Client: The target is an archaeal thioredoxin family protein: MKDIKIKVVGPQNPCKRCKATKSVVEEAVHQHFTSAQQEHITITHVDVSAPETIEAYGLLDTPAVVINDTIVSEGEIPKTDYIKRKLLEFHE

The starting antibody Fv, numbered sequentially along each chain, is: VH: EVQLQESGTELVKPGASVKISCKASGYTFTSHLVHWVKQRPEQGLEWIGYIDESSGEAKYNEKFKVKATLTADQSSSTAYMQLNSLTSEDSAVYFCKRRDSKNKSVEYWGQGTTLTVSS VL: DIELTQSPSSLSASLGGKVTITCKASQDIHKIIGWYQHKPGKGPRLLIHYASTLLPGIPSRFRGSGSGRDYSFSISNLEGGDIATYYCLQGFDGSTFGGGTKLEIK

Consultant: All structures and changes in binding here are predictions, not measurements.

Client: With H: and L: marking the antibody's heavy and light chains, and target residues unprefixed, what does H:S54→L do?

Consultant: It makes a much poorer predicted binder. This CDR-H2 serine hydrogen-bonds to K86 and E89, which leucine hardly reaches. A bulky, nonpolar group probably sits badly beside these charged helix residues.

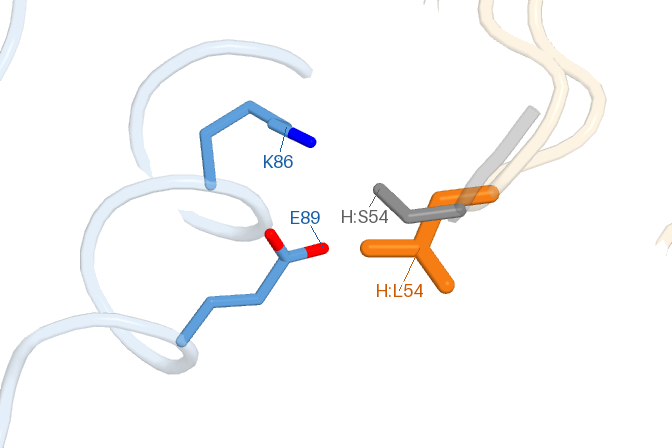
H:S54→L beside K86 and E89, with the old side chain gray, the new one orange and target residues blue. Each close-up shows one of several predicted models, with close polar atoms joined by dashes; the text counts only contacts that most of the models share.

Client: And L:G91→K, in CDR-L3?

Consultant: Predicted binding is far poorer. Lysine gains a salt bridge to D61 and contacts with L59 and L60, but glycine's backbone hydrogen bond to T62 disappears. The long side chain may push the two loops out of register.

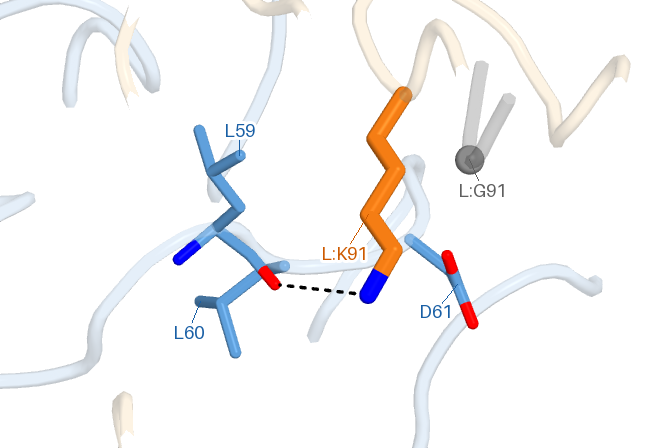
L:G91→K with target L59, L60 and D61.

Client: What about L:Y50→I with L:G91→D?

Consultant: This is a much poorer predicted binder. The CDR-L2 tyrosine rests against S49 and I54, and the glycine bonds to T62. The variant has no reliable pose, so its contacts are unknown and neither replacement can be singled out.

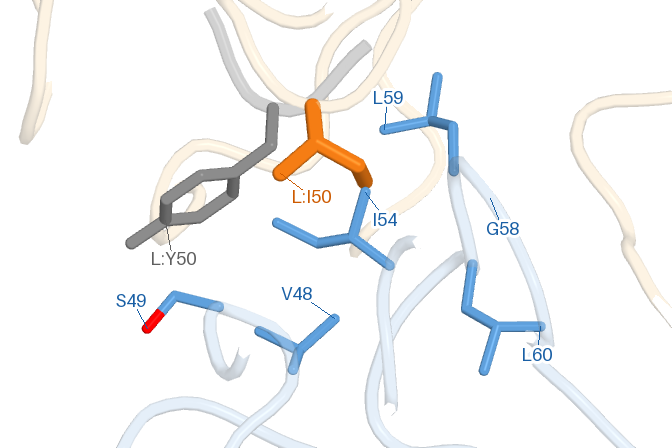
L:Y50→I, overlaid on the earlier design's pose, near target S49, I54 and L59.

Client: How does H:T30→D fare?

Consultant: Predicted binding is about the same. Both residues only graze T70 from CDR-H1, and a new hydrogen bond from H:H32 to K86 brings no evident benefit.

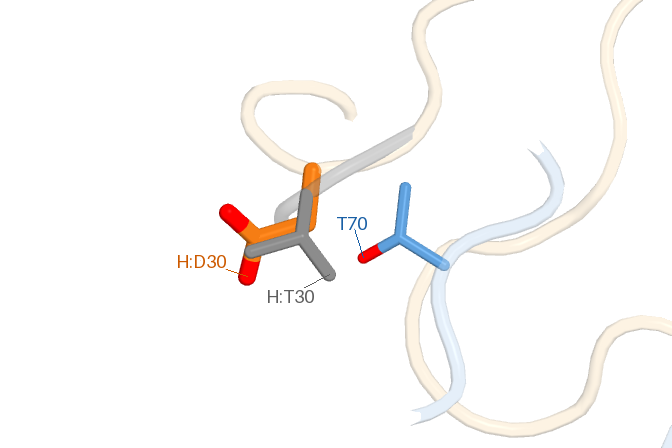
H:T30→D near target T70.

Client: And H:Y50→R?

Consultant: The result is a far poorer predicted binder. This CDR-H2 tyrosine lies against E74 and hydrogen-bonds to its backbone and to E76. Arginine offers only a salt bridge to E76, apparently no substitute for the ring's fit along the strand.

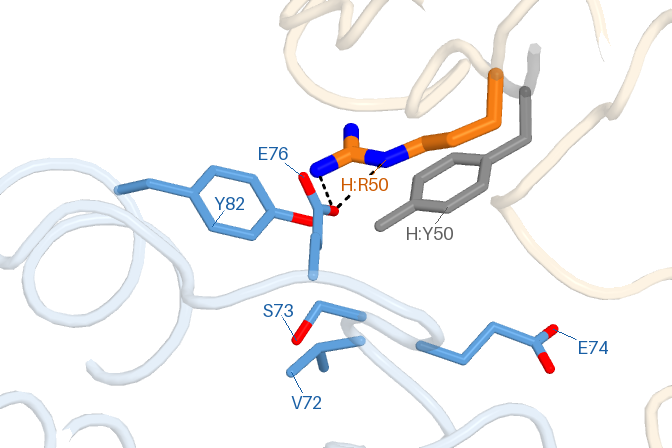
H:Y50→R with target S73, E74 and E76.

Client: What happens with L:D93→H?

Consultant: It is a better predicted binder and becomes the current lead. Histidine in CDR-L3 keeps aspartate's packing against R17 but gives up the salt bridge. Elsewhere, L:L46 reaches L59 and H:R99 loses a hydrogen bond to Y57. These contacts don't readily explain the gain.

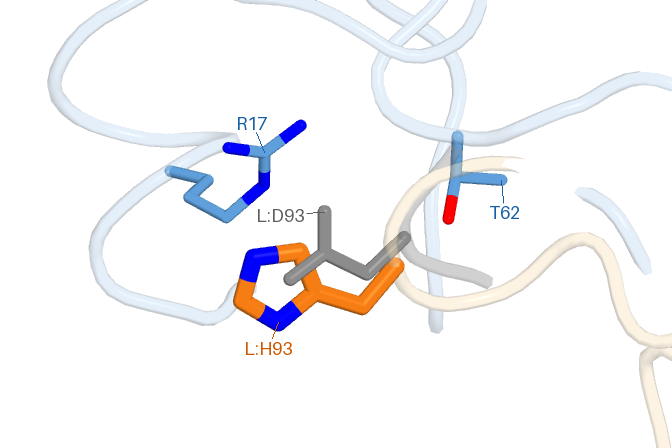
L:D93→H with target R17 and T62.

Client: Suppose we combine H:S54→A and H:R99→K?

Consultant: Predicted binding roughly matches the current lead's. Alanine drops the hydrogen bonds to K86 and E89, suggesting that leucine's problem there is bulk. In CDR-H3, lysine loses arginine's salt bridge to E74 but still touches I71 and bonds to the backbone of L59, adding that of Y57.

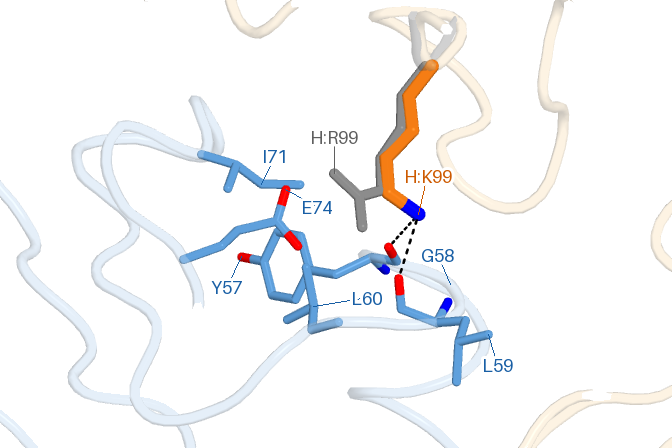
H:R99→K with target Y57, L59, I71 and E74.

Client: And L:L89→K with L:G91→A?

Consultant: Together they give a better predicted binder, and both carry forward in the new lead. Leucine scarcely meets L59, whereas lysine forms a salt bridge to D61. Alanine nestles against L59 and D61 and, unlike lysine at that position, preserves the backbone bond to T62. L:G94 also bonds to T62 now. Either replacement, or both, could be responsible.

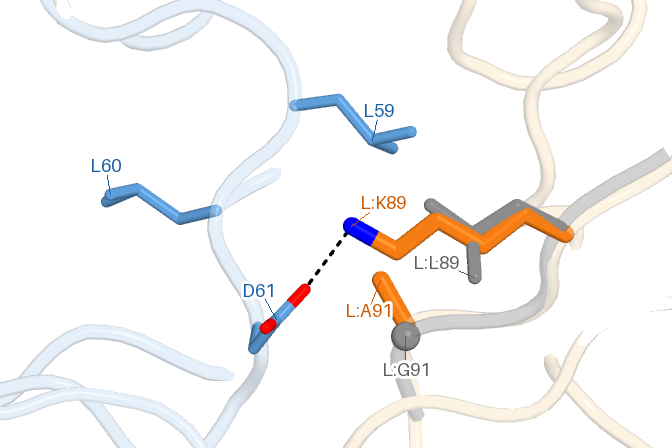
L:G91→A and L:L89→K with target L59, L60 and D61.

Client: What do H:K104→L and L:H93→S do?

Consultant: They leave predicted binding essentially unchanged. In CDR-H3, leucine keeps lysine's packing on Y57 and I71 but loses its hydrogen bond to the D69 backbone. Serine still hydrogen-bonds to R17, without histidine's packing. Both positions seem tolerant.

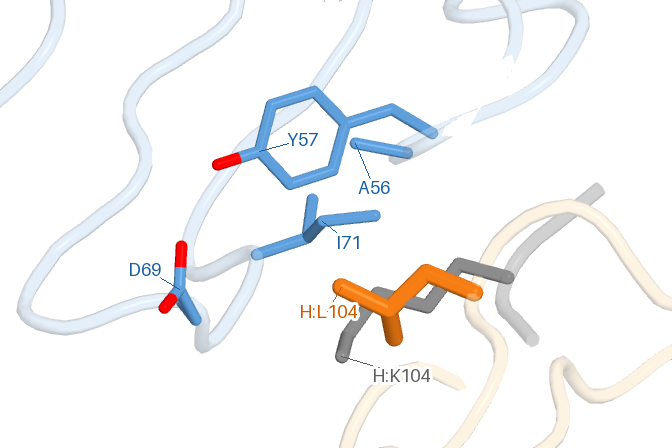
H:K104→L with target Y57, D69 and I71.

Client: How about H:R99→T with L:H93→Y?

Consultant: That pair makes a much poorer predicted binder. Short threonine holds no lasting contact, forfeiting arginine's bonds to the Y57 and L59 backbones and its salt bridge to E74. Tyrosine leans on R17 without histidine's hydrogen bond. The lost reach at H:99 is a plausible cause, though neither replacement is tested alone.

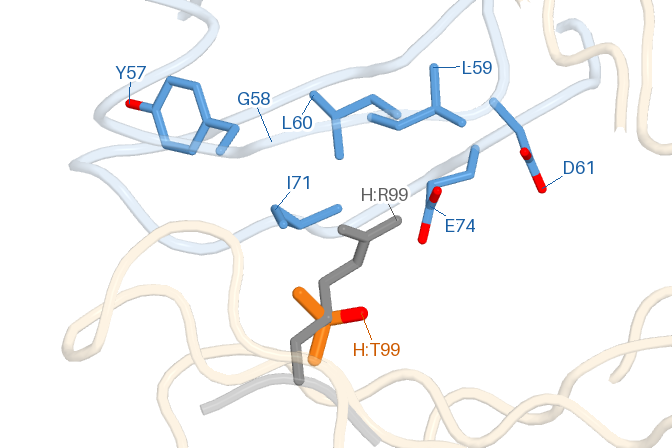
H:R99→T with target Y57, L59 and E74.

Client: And L:S95→R?

Consultant: This better predicted binder takes over as the current lead. Serine in CDR-L3 only brushes D61. Arginine forms salt bridges to both D61 and E76, lies against G75 and hydrogen-bonds to the E74 backbone. Its length and positive charge appear well matched to this acidic patch.

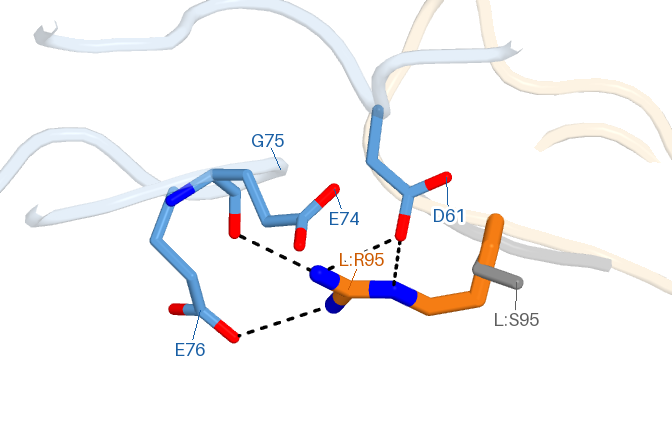
L:S95→R with target D61, E74, G75 and E76.

Client: What about its neighbor, L:G94→Y?

Consultant: Predicted binding hardly moves. Tyrosine retains glycine's backbone bond to T62 and adds packing against R17, P63, G75 and E76. There is room for a ring, but the extra contact brings no clear gain.

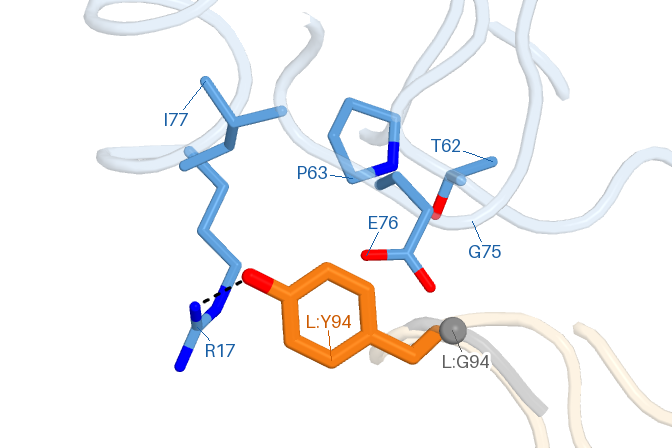
L:G94→Y with target R17, T62, P63, G75 and E76.

Client: And H:D52→Q together with L:R95→V?

Consultant: The variant is a far poorer predicted binder. In CDR-H2, glutamine loses aspartate's salt bridge to K86 and hydrogen bond to Y82. Valine touches D61 but makes none of arginine's polar bonds. Charge pairing vanishes at two sites, and their shares of the loss can't be separated.

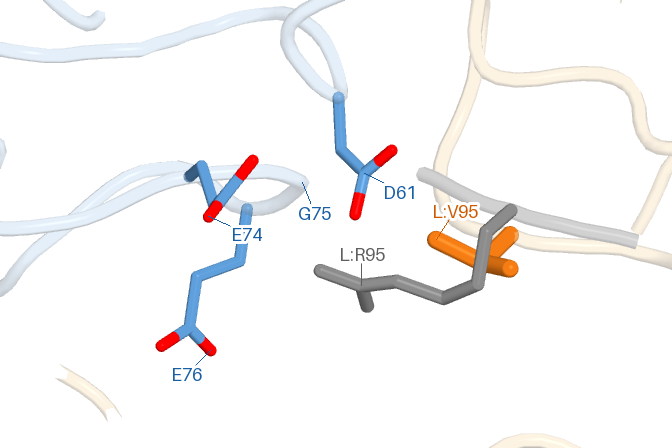
L:R95→V with target D61, E74, G75 and E76.

Client: Does H:L33→I change anything?

Consultant: It is neither a better nor a poorer predicted binder. Isoleucine in CDR-H1 still covers I71, V72 and S73, giving up leucine's contact with E74. Either aliphatic shape seems to suit this strand.

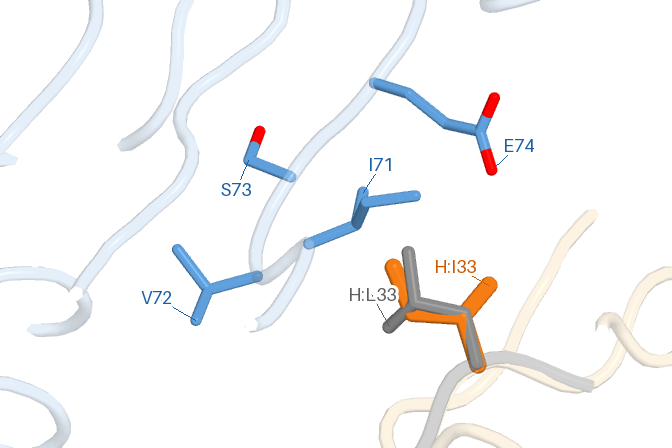
H:L33→I with target I71, V72, S73 and E74.

Client: And L:F92→Y?

Consultant: Predicted binding stays level. Either ring sits against P11 while the CDR-L3 backbone bonds to T62, and the added hydroxyl finds no evident partner.

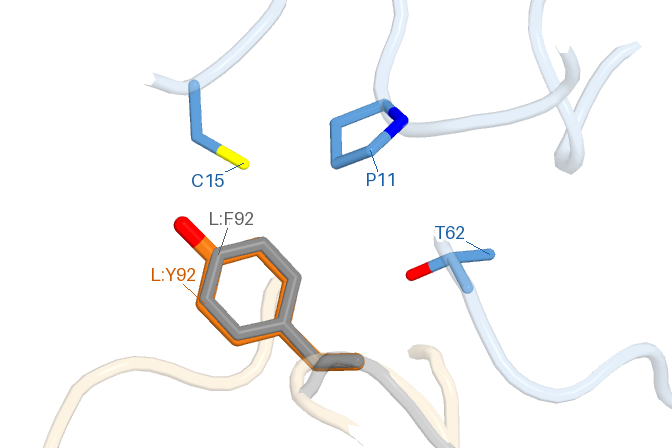
L:F92→Y with target P11, C15 and T62.

Client: What does L:R95→D do?

Consultant: It yields a poorer predicted binder. Arginine's salt bridges to D61 and E76 give way to a negative charge close to D61, where repulsion is likely. The backbone bond between L:G94 and T62 goes too.

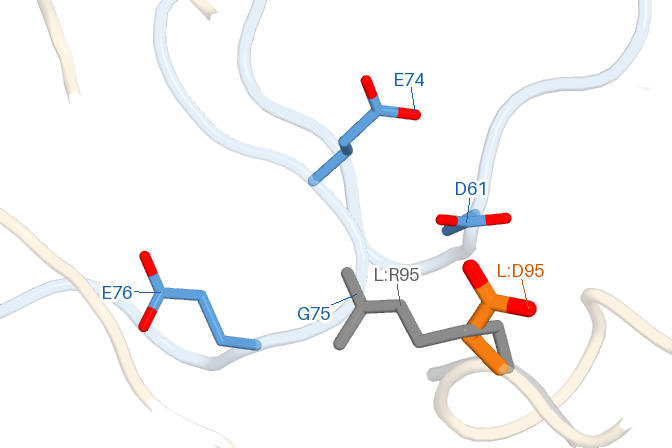
L:R95→D with target D61, E74, G75 and E76.

Client: And H:S54→G with L:F92→N?

Consultant: Predicted binding is comparable to the current lead's. Glycine loses serine's hydrogen bond to K86, again suggesting that small size matters more there. Asparagine gives up the ring's contact with P11 but keeps the backbone bond to T62.

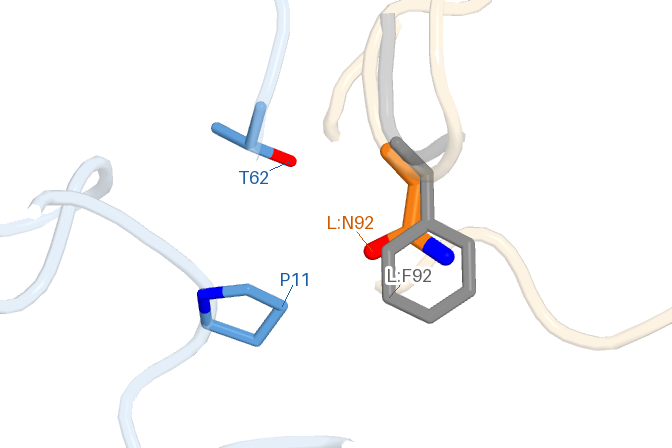
L:F92→N with target P11 and T62.

Client: Which design is best overall?

Consultant: The one carrying L:L89→K, L:G91→A, L:D93→H and L:S95→R, all in CDR-L3. It is a much better predicted binder than the start, with a confidently modelled interface: VH: EVQLQESGTELVKPGASVKISCKASGYTFTSHLVHWVKQRPEQGLEWIGYIDESSGEAKYNEKFKVKATLTADQSSSTAYMQLNSLTSEDSAVYFCKRRDSKNKSVEYWGQGTTLTVSS VL: DIELTQSPSSLSASLGGKVTITCKASQDIHKIIGWYQHKPGKGPRLLIHYASTLLPGIPSRFRGSGSGRDYSFSISNLEGGDIATYYCKQAFHGRTFGGGTKLEIK

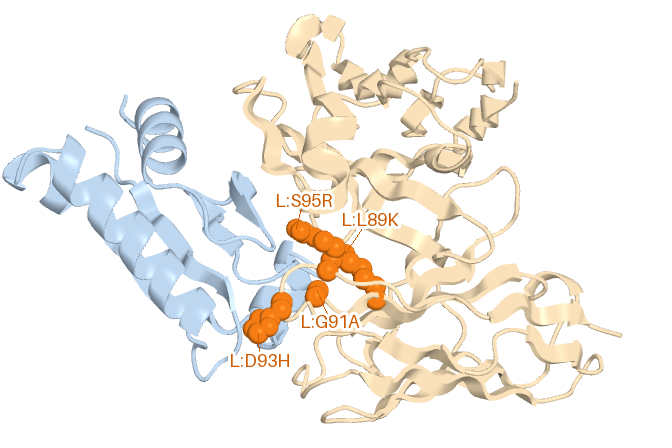
The final complex, with the target pale blue, the binder pale orange and side chains that differ from the start as orange spheres.

Client: So what does this target want from a binder?

Consultant: The predictions favor positive charge facing the acidic patch at D61 and E76, most clearly arginine at L:95. Lysine at L:89 is favored in combination with alanine at L:91, which is small enough to preserve the backbone bond to T62.

Along the strand from I71 to E74, they favor tyrosine at H:50 and accept leucine or isoleucine at H:33. Less certainly, since the evidence comes from paired replacements, they favor a long, basic residue at H:99 reaching the Y57 and L59 backbones, aspartate at H:52 facing K86, and tyrosine at L:50 against S49 and I54. Histidine is preferred to aspartate at L:93, while H:30, H:104, L:92 and L:94 tolerate the alternatives tried.

Avoid bulk at H:54, a long side chain at L:91 and negative charge at L:95. Avoid, too, trading a well-fitted ring or backbone bond for a salt bridge, as arginine at H:50 and lysine at L:91 each gain one yet make much poorer predicted binders.